Designing a minibinder for a Filimonas DUF3630 protein

The target is a DUF3630 domain-containing protein from Filimonas, possibly just one domain of it. Its site combines helix, strand and loop residues.

Target sequence: MKTRYHSTSTPTSSFSIVEDAATLHEFYSITRQLGNDKKVRFTSKTDEADNIEWHFTYRRRHLTLQYNIYNGITLFTHSQKDHTTAEQLVSSLLPNKAV

The starting minibinder, 91 residues long: LSRFAAKFAAILLGGAPRSVTEEIVAAMLREYRNTSAEEYREFIMEQQKPAYNRIRREFGGNSPELQRRIEQFRENARSLHRVYKELLAQQ

Computed backbone of the complex, before any changes:
Amino acid sequence: MKTRYHSTSTPTSSFSIVEDAATLHEFYSITRQLGNDKKVRFTSKTDEADNIEWHFTYRRRHLTLQYNIYNGITLFTHSQKDHTTAEQLVSSLLPNKAV
Amino acid sequence: LSRFAAKFAAILLGGAPRSVTEEIVAAMLREYRNTSAEEYREFIMEQQKPAYNRIRREFGGNSPELQRRIEQFRENARSLHRVYKELLAQQ
């Protein structure tokens, strides 16, 4: 006898925004761009020696933008349900934000 | 700010007593008072990656010595960051 459903744990998603030669200037440029978005609400900041994280909501989903001197600039989700929302945000940041 | 790069590299690679770190950070903050907090933060963070890469080149591979040096580097970076934050808050 097998149960009809299975509990699944899916890891959070990460989206690389800038991989090589990422700078803190670029990170702050992106956070300023996000701060101008009416769908974005800043919640908190983590500030460490080699890592800065900007915690916010986008369309009421909790996301984190990270600057790490080793890994560059990355967007993290905190739940599998947030993947599509995060993907939409990343698409708006990458190719069409070169102005 | 670039004139402080060698001093911060020395702190990151070899460490320093807290008082020496305080003097160097304080001198930077005094000399460049018109620099924004973001520019200071960027400058200090930018010193870390070249120092880290130098450590990896010198020790090569994934030896136990490399791991000890990376941990010491990270502790030196945390100590420098702590001093910077404390002195900036006093301004």
């Amino acid at each position: 006898m097998k149960t009809r459903y299975h509990s699944t744990s899916t890891p959070t998603s990460s989206f690389s925004i800038v991989e090589d030669a990422a700078t803190l200037h670029e990170f702050y440029s992106i956070t300023r761009q996000l701060g101008n978005d009416k769908k974005v609400r800043f919640t908190s900041k983590t500030d460490e020696a080699d890592n800065i994280e900007w915690h916010f909501t986008y369309r009421r989903r909790h996301l984190t933008l990270q600057y790490n001197i080793y890994n560059g600039i990355t967007l993290f989700t905190h739940s599998q349900k947030d993947h599509t929302t995060a993907e939409q945000l990343v698409s708006s940041l990458l190719p069409n934000k070169a102005v | 700010l670039s004139r402080f790069a060698a001093k911060f590299a020395a702190i990151l690679l070899g460490g320093a007593p807290r008082s020496v770190t305080e003097e160097i950070v304080a001198a930077m903050l005094r000399e460049y008072r018109n620099t924004s907090a973001e520019e200071y933060r960027e400058f200090i963070m930018e010193q870390q990656k070249p120092a880290y890469n130098r450590i990896r080149r010198e020790f090569g591979g994934n030896s136990p010595e490399l791991q000890r040096r990376i941990e010491q580097f990270r502790e030196n970076a945390r100590s420098l960051h702590r001093v910077y934050k404390e002195l900036l808050a006093q301004q």

Every structure and binding outcome here comes from computation, with no experiment behind it.

The binder's third helix lies against target L24, H25, Y28, I52, Y67, I69 and Y70, while its third and fourth helices both meet the acidic target stretch from D47 to D50. Each design makes substitutions in the best binder so far, called the baseline.

Design 1 is R78H+K85E, both in helix 4. R78 grazes target A49, and K85 forms a salt bridge with target D47. Is binding up, down or flat?

Prediction: flat, so the baseline stays. H78 still grazes target A49, while E85 puts a negative charge near target D47. That salt bridge seems dispensable here.

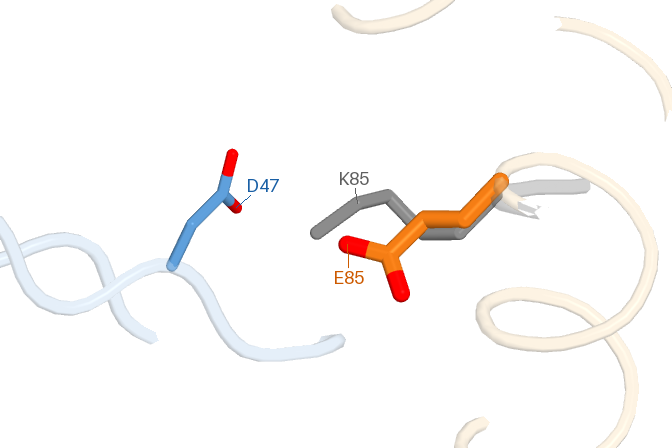
K85E beside target D47, with the old side chain gray, the new one orange and target residues blue. These views use one predicted model apiece and draw its polar contacts as dashes; the discussion ignores those that don't recur across predictions.

Design 2 is M45R+Y52R. M45 nestles among target L24, D50, I52, Y67 and I69, and Y52 rests on target Y70. What is the effect on binding?

Prediction: unfavourable, with no reliable bound arrangement. Charged arginines probably suit this largely hydrophobic surface poorly, though their effects cannot be separated.

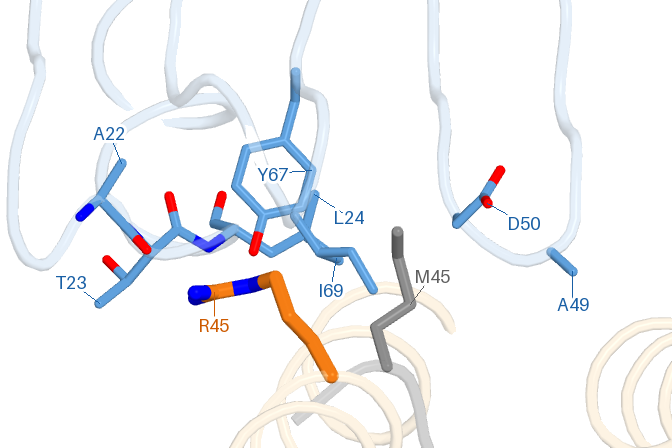
M45R laid onto the baseline's pose, near target L24, D50, Y67 and I69.

Design 3 is E38Y+R74G. E38 lies against target Y28, and R74 brushes target Y70. Is this a downgrade from the baseline?

Prediction: no, a lateral move, and it is not kept. Y38 still meets target Y28, while G74 has no lasting contact. The target's ring apparently accepts quite different neighbours.

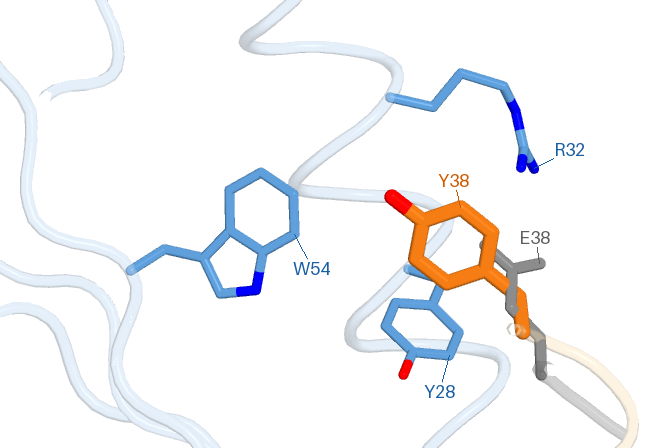
E38Y with target Y28, R32 and W54.

Design 4 is F73V+K85E. In helix 4, F73 just reaches target Y70, and K85 pairs with target D47. Does binding rise, fall or hold?

Prediction: it falls, and the binder's placement is uncertain. K85E was tolerated in design 1, so suspicion leans toward F73V, which trades a large ring for a small branched side chain.

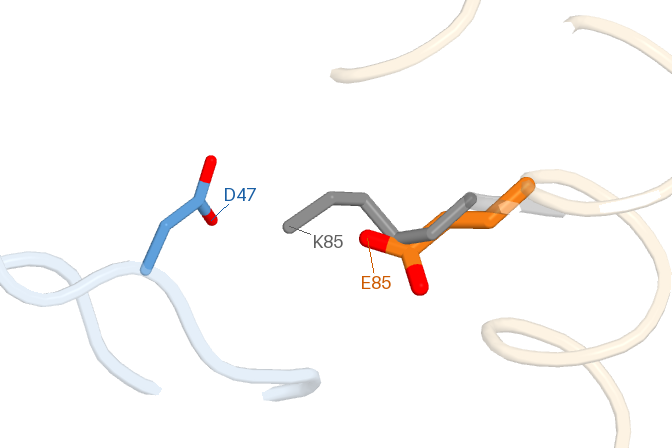
K85E near target D47.

Design 5 is R33P+Q67R. Neither R33, in a loop, nor Q67, in helix 4, touches the target consistently. How does binding respond?

Prediction: it improves, and this becomes the baseline. The new residues also lack steady contacts, so the interface offers no explanation. Proline might stiffen the loop, but that is conjecture.

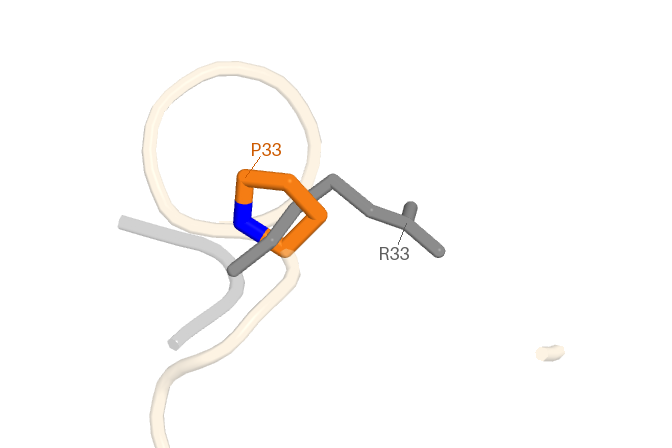
R33P, with no target residue near enough to draw.

Design 6 is K49P+A77M. K49, in helix 3, skims target A21 and I69, and A77, in helix 4, skims target A49. Should this count as a step down?

Prediction: yes, a large one, with no convincing complex. Proline lacks the backbone hydrogen a helix needs and may distort helix 3, while the bulkier methionine could crowd its surroundings.

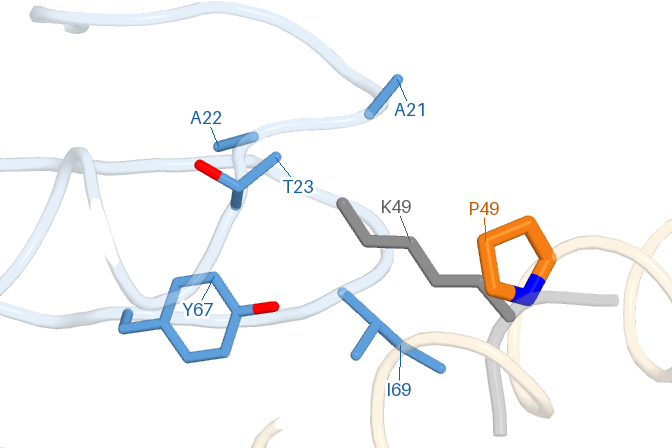
K49P with target A21, A22, T23, Y67 and I69.

Design 7 is Q48G+Y52Q. Q48 hydrogen-bonds to the backbone of target A49 and leans on target I69, while Y52 meets target Y70. Up, down or flat?

Prediction: far down, and no dependable pose emerges. Glycine removes a side chain and can loosen a helix, and glutamine gives up an aromatic face. Either could weaken packing on the target's I69 and Y70 loop.

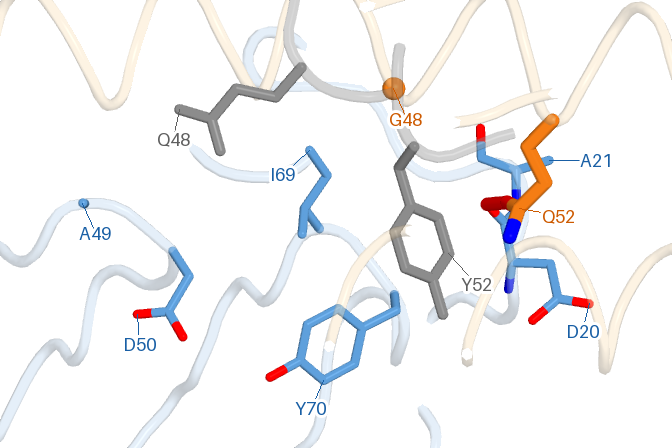
Q48G+Y52Q near target A49, D50, I69 and Y70.

Design 8 is E38R+M45V. In this baseline, E38 touches target Y28 and forms a salt bridge with target R32. M45 contacts target L24, D50, I52 and Y67. What happens to binding?

Prediction: it suffers. R38 stays on target Y28 but brings positive charge close to target R32. The shorter V45 reaches only target L24 and Y67, and binder E42 loses its hydrogen bond to the backbone of target H25. Repulsion and thinner packing may both contribute.

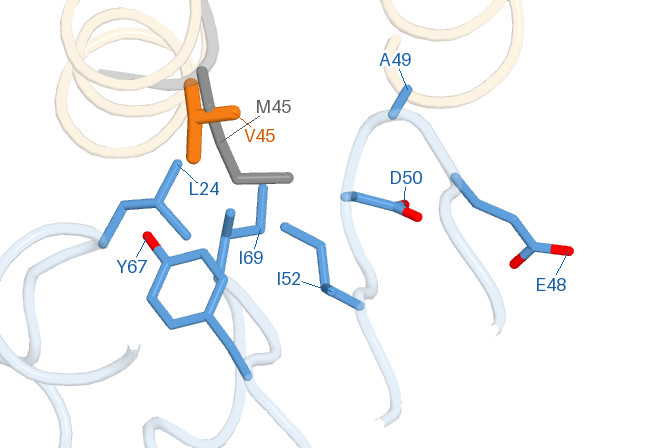
M45V among target L24, D50, I52, Y67 and I69.

Design 9 is E38Q+Q48I. E38 meets target Y28 and R32, and Q48 meets target I69 and the backbone of target A49. Is the variant a downgrade?

Prediction: no, an upgrade, and the new baseline. Q38 and I48 keep their packing on target Y28 and I69 respectively, but give up the salt bridge and the hydrogen bond. Binder E42 now bonds to the side chain of target H25 instead of its backbone and touches target Y28, while binder K49 bonds to the backbone of target D20. Isoleucine may better suit the hydrophobic target I69, though neither substitution is tested alone.

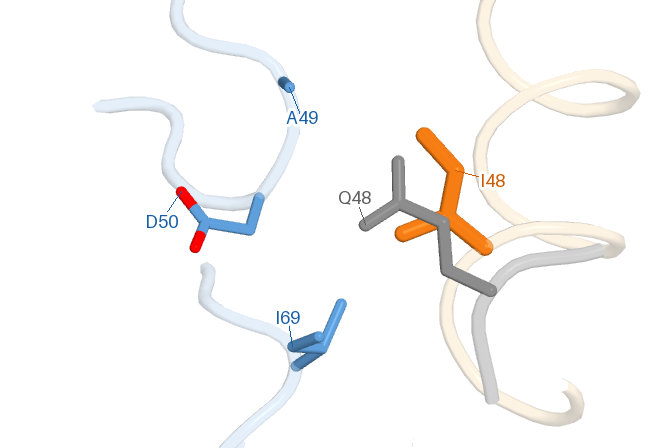
Q48I with target A49, D50 and I69.

Design 10 is Q38E+R74K. Q38 rests on target Y28, and R74 lightly touches target D50 and Y70. Does binding go up, go down or stay level?

Prediction: sharply down. Yet E38 regains the salt bridge with target R32, and K74 keeps the same light contacts. The contacts do not explain this loss.

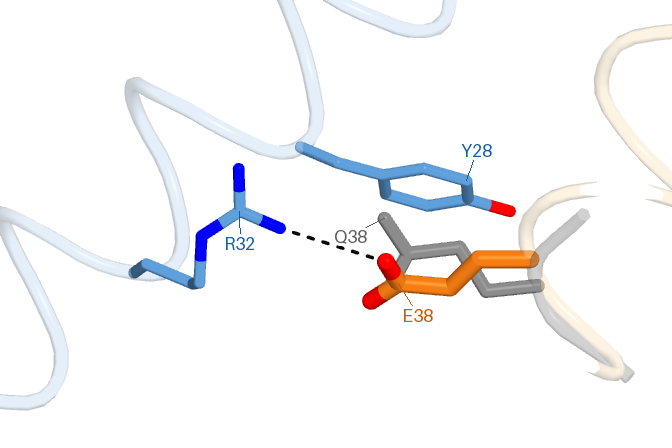
Q38E with target Y28 and R32.

Design 11 is R18E+G60P. R18 is in helix 2 and G60 in a loop, both without a regular target partner. What is the effect?

Prediction: strongly unfavourable, with the binding arrangement unresolved. Reversing a charge or replacing a flexible glycine with proline may disturb the binder's own fold.

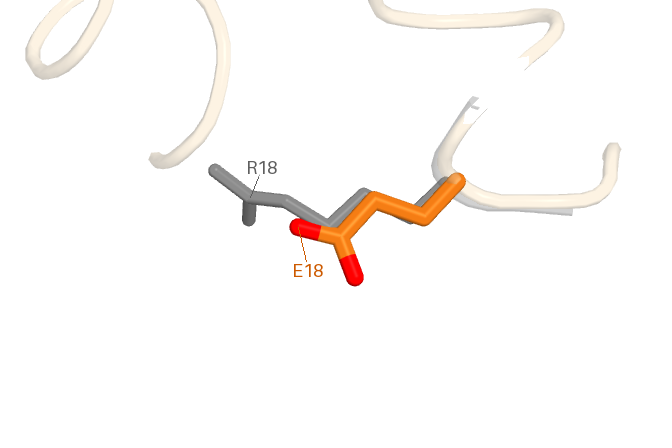
R18E laid onto the baseline's pose, with no target residue close enough to show.

Design 12 is F73L+K85S. F73 now sits against target I69, while K85 only brushes target D47. Is this a step backward?

Prediction: yes, a big one, and the binder cannot be placed with confidence. As in design 4, losing the ring at binder position 73 is a plausible cause, but both designs also remove K85.

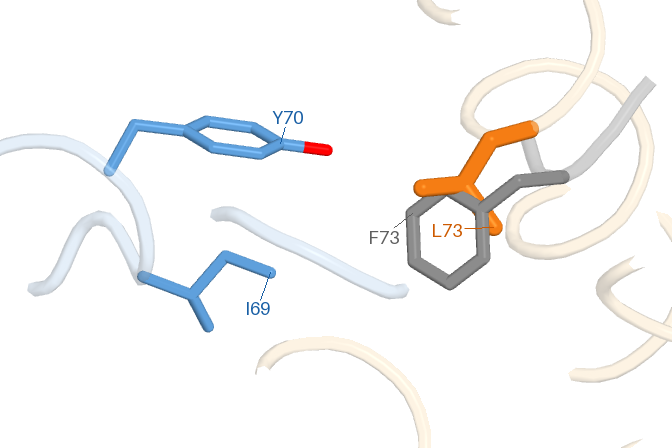
F73L beside target I69 and Y70.

Design 13 is Y52E+F73R. Y52 covers target I69 and Y70, and F73 also presses on target I69. Is binding higher, lower or unchanged?

Prediction: much lower, without a trustworthy pose. Replacing both rings with charged groups probably strips the hydrophobic cover from this target loop.

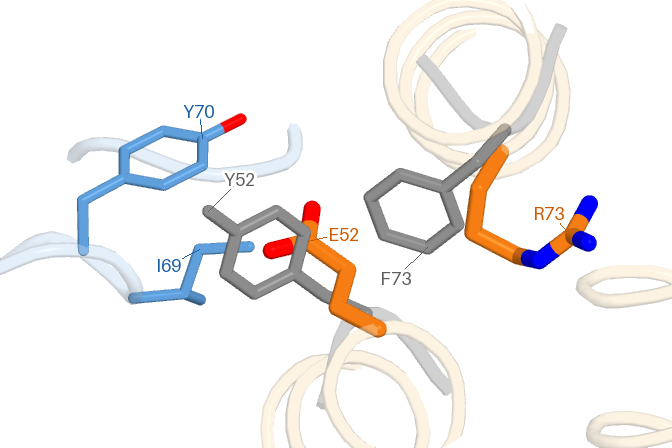
Y52E+F73R laid onto the baseline's pose, with target I69 and Y70.

Design 14 is R41K+F73Y. R41 forms a salt bridge with target D47, bonds to the backbone of target E48 and touches target I52. F73 contacts target I69. How is binding affected?

Prediction: it suffers greatly. K41 keeps those contacts and adds target L24, but Y73 leaves target I69 and merely grazes target Y70. Binder E42 loses its hold on target H25 and Y28, although binder K49 gains a bond to the backbone of target I69. Even these conservative substitutions appear to shift how the binder sits.

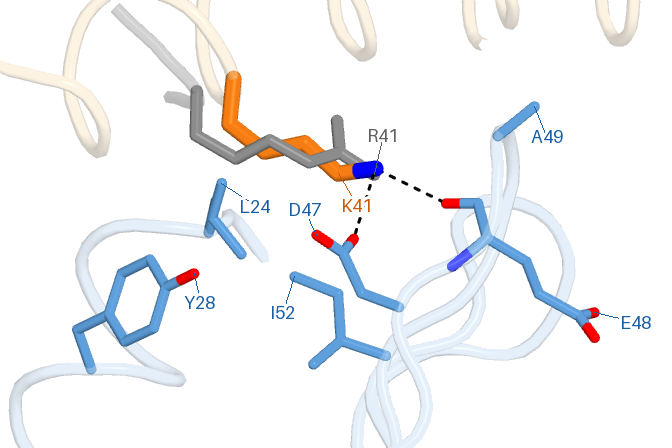
R41K near target L24, D47, E48 and I52.

Design 15 is E42Y+Y52I. E42 lies against target L24, H25 and Y28 and hydrogen-bonds to that histidine. Y52 spans target I69 and Y70. Does this rank below the baseline?

Prediction: yes, far below, with no settled complex. Tyrosine may be too bulky at binder position 42, and isoleucine may lack the reach needed at 52.

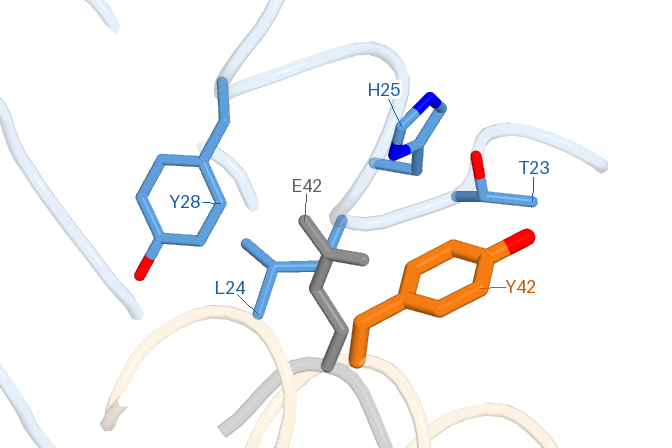
E42Y laid onto the baseline's pose, with target T23, L24, H25 and Y28.

Design 16 is Q38E+P50E. Q38 touches target Y28, and P50, within helix 3, has no persistent target contact. Up, down or flat?

Prediction: far up, making this the baseline. E38 restores the salt bridge with target R32, E50 has no steady contact, and binder M45 gains packing on target A49. Since Q38E also appeared in the much poorer design 10, the bridge alone is an unlikely explanation. Removing proline may let the main binding helix form more regularly.

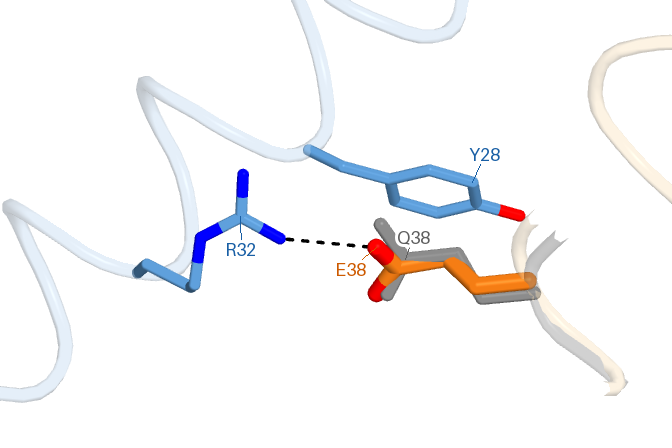
Q38E beside target Y28 and R32.

Design 16 is the best overall, with a confidently modelled interface and far better predicted binding than the start. It carries R33P+Q48I+P50E+Q67R, with position 38 back to its original glutamate.

Final sequence: LSRFAAKFAAILLGGAPRSVTEEIVAAMLREYPNTSAEEYREFIMEQIKEAYNRIRREFGGNSPELRRRIEQFRENARSLHRVYKELLAQQ

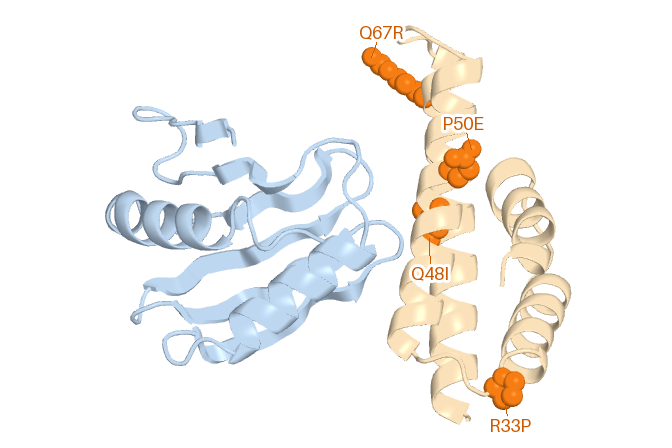
The final complex, with the target pale blue, the binder pale orange and side chains that differ from the start as orange spheres.

The predictions favour a hydrophobic centre on the binder: a long methionine at 45 against target L24, I52 and Y67, isoleucine at 48 and phenylalanine at 73 against target I69, and tyrosine at 52 across target I69 and Y70. Because substitutions came in pairs, these individual preferences are inferences.

Around that centre, the favoured design is polar. Binder R41, H81 and K85 engage target D47, binder E42 bonds to target H25, binder K49 to the backbone of target D20 and A22, and binder R74 to target Y70. Binder E38 pairs with target R32, although the salt bridges from 38 and 85 appear negotiable. The predictions argue against charging or shrinking the central side chains, placing proline in helix 3, and assuming that conservative or distant substitutions are harmless.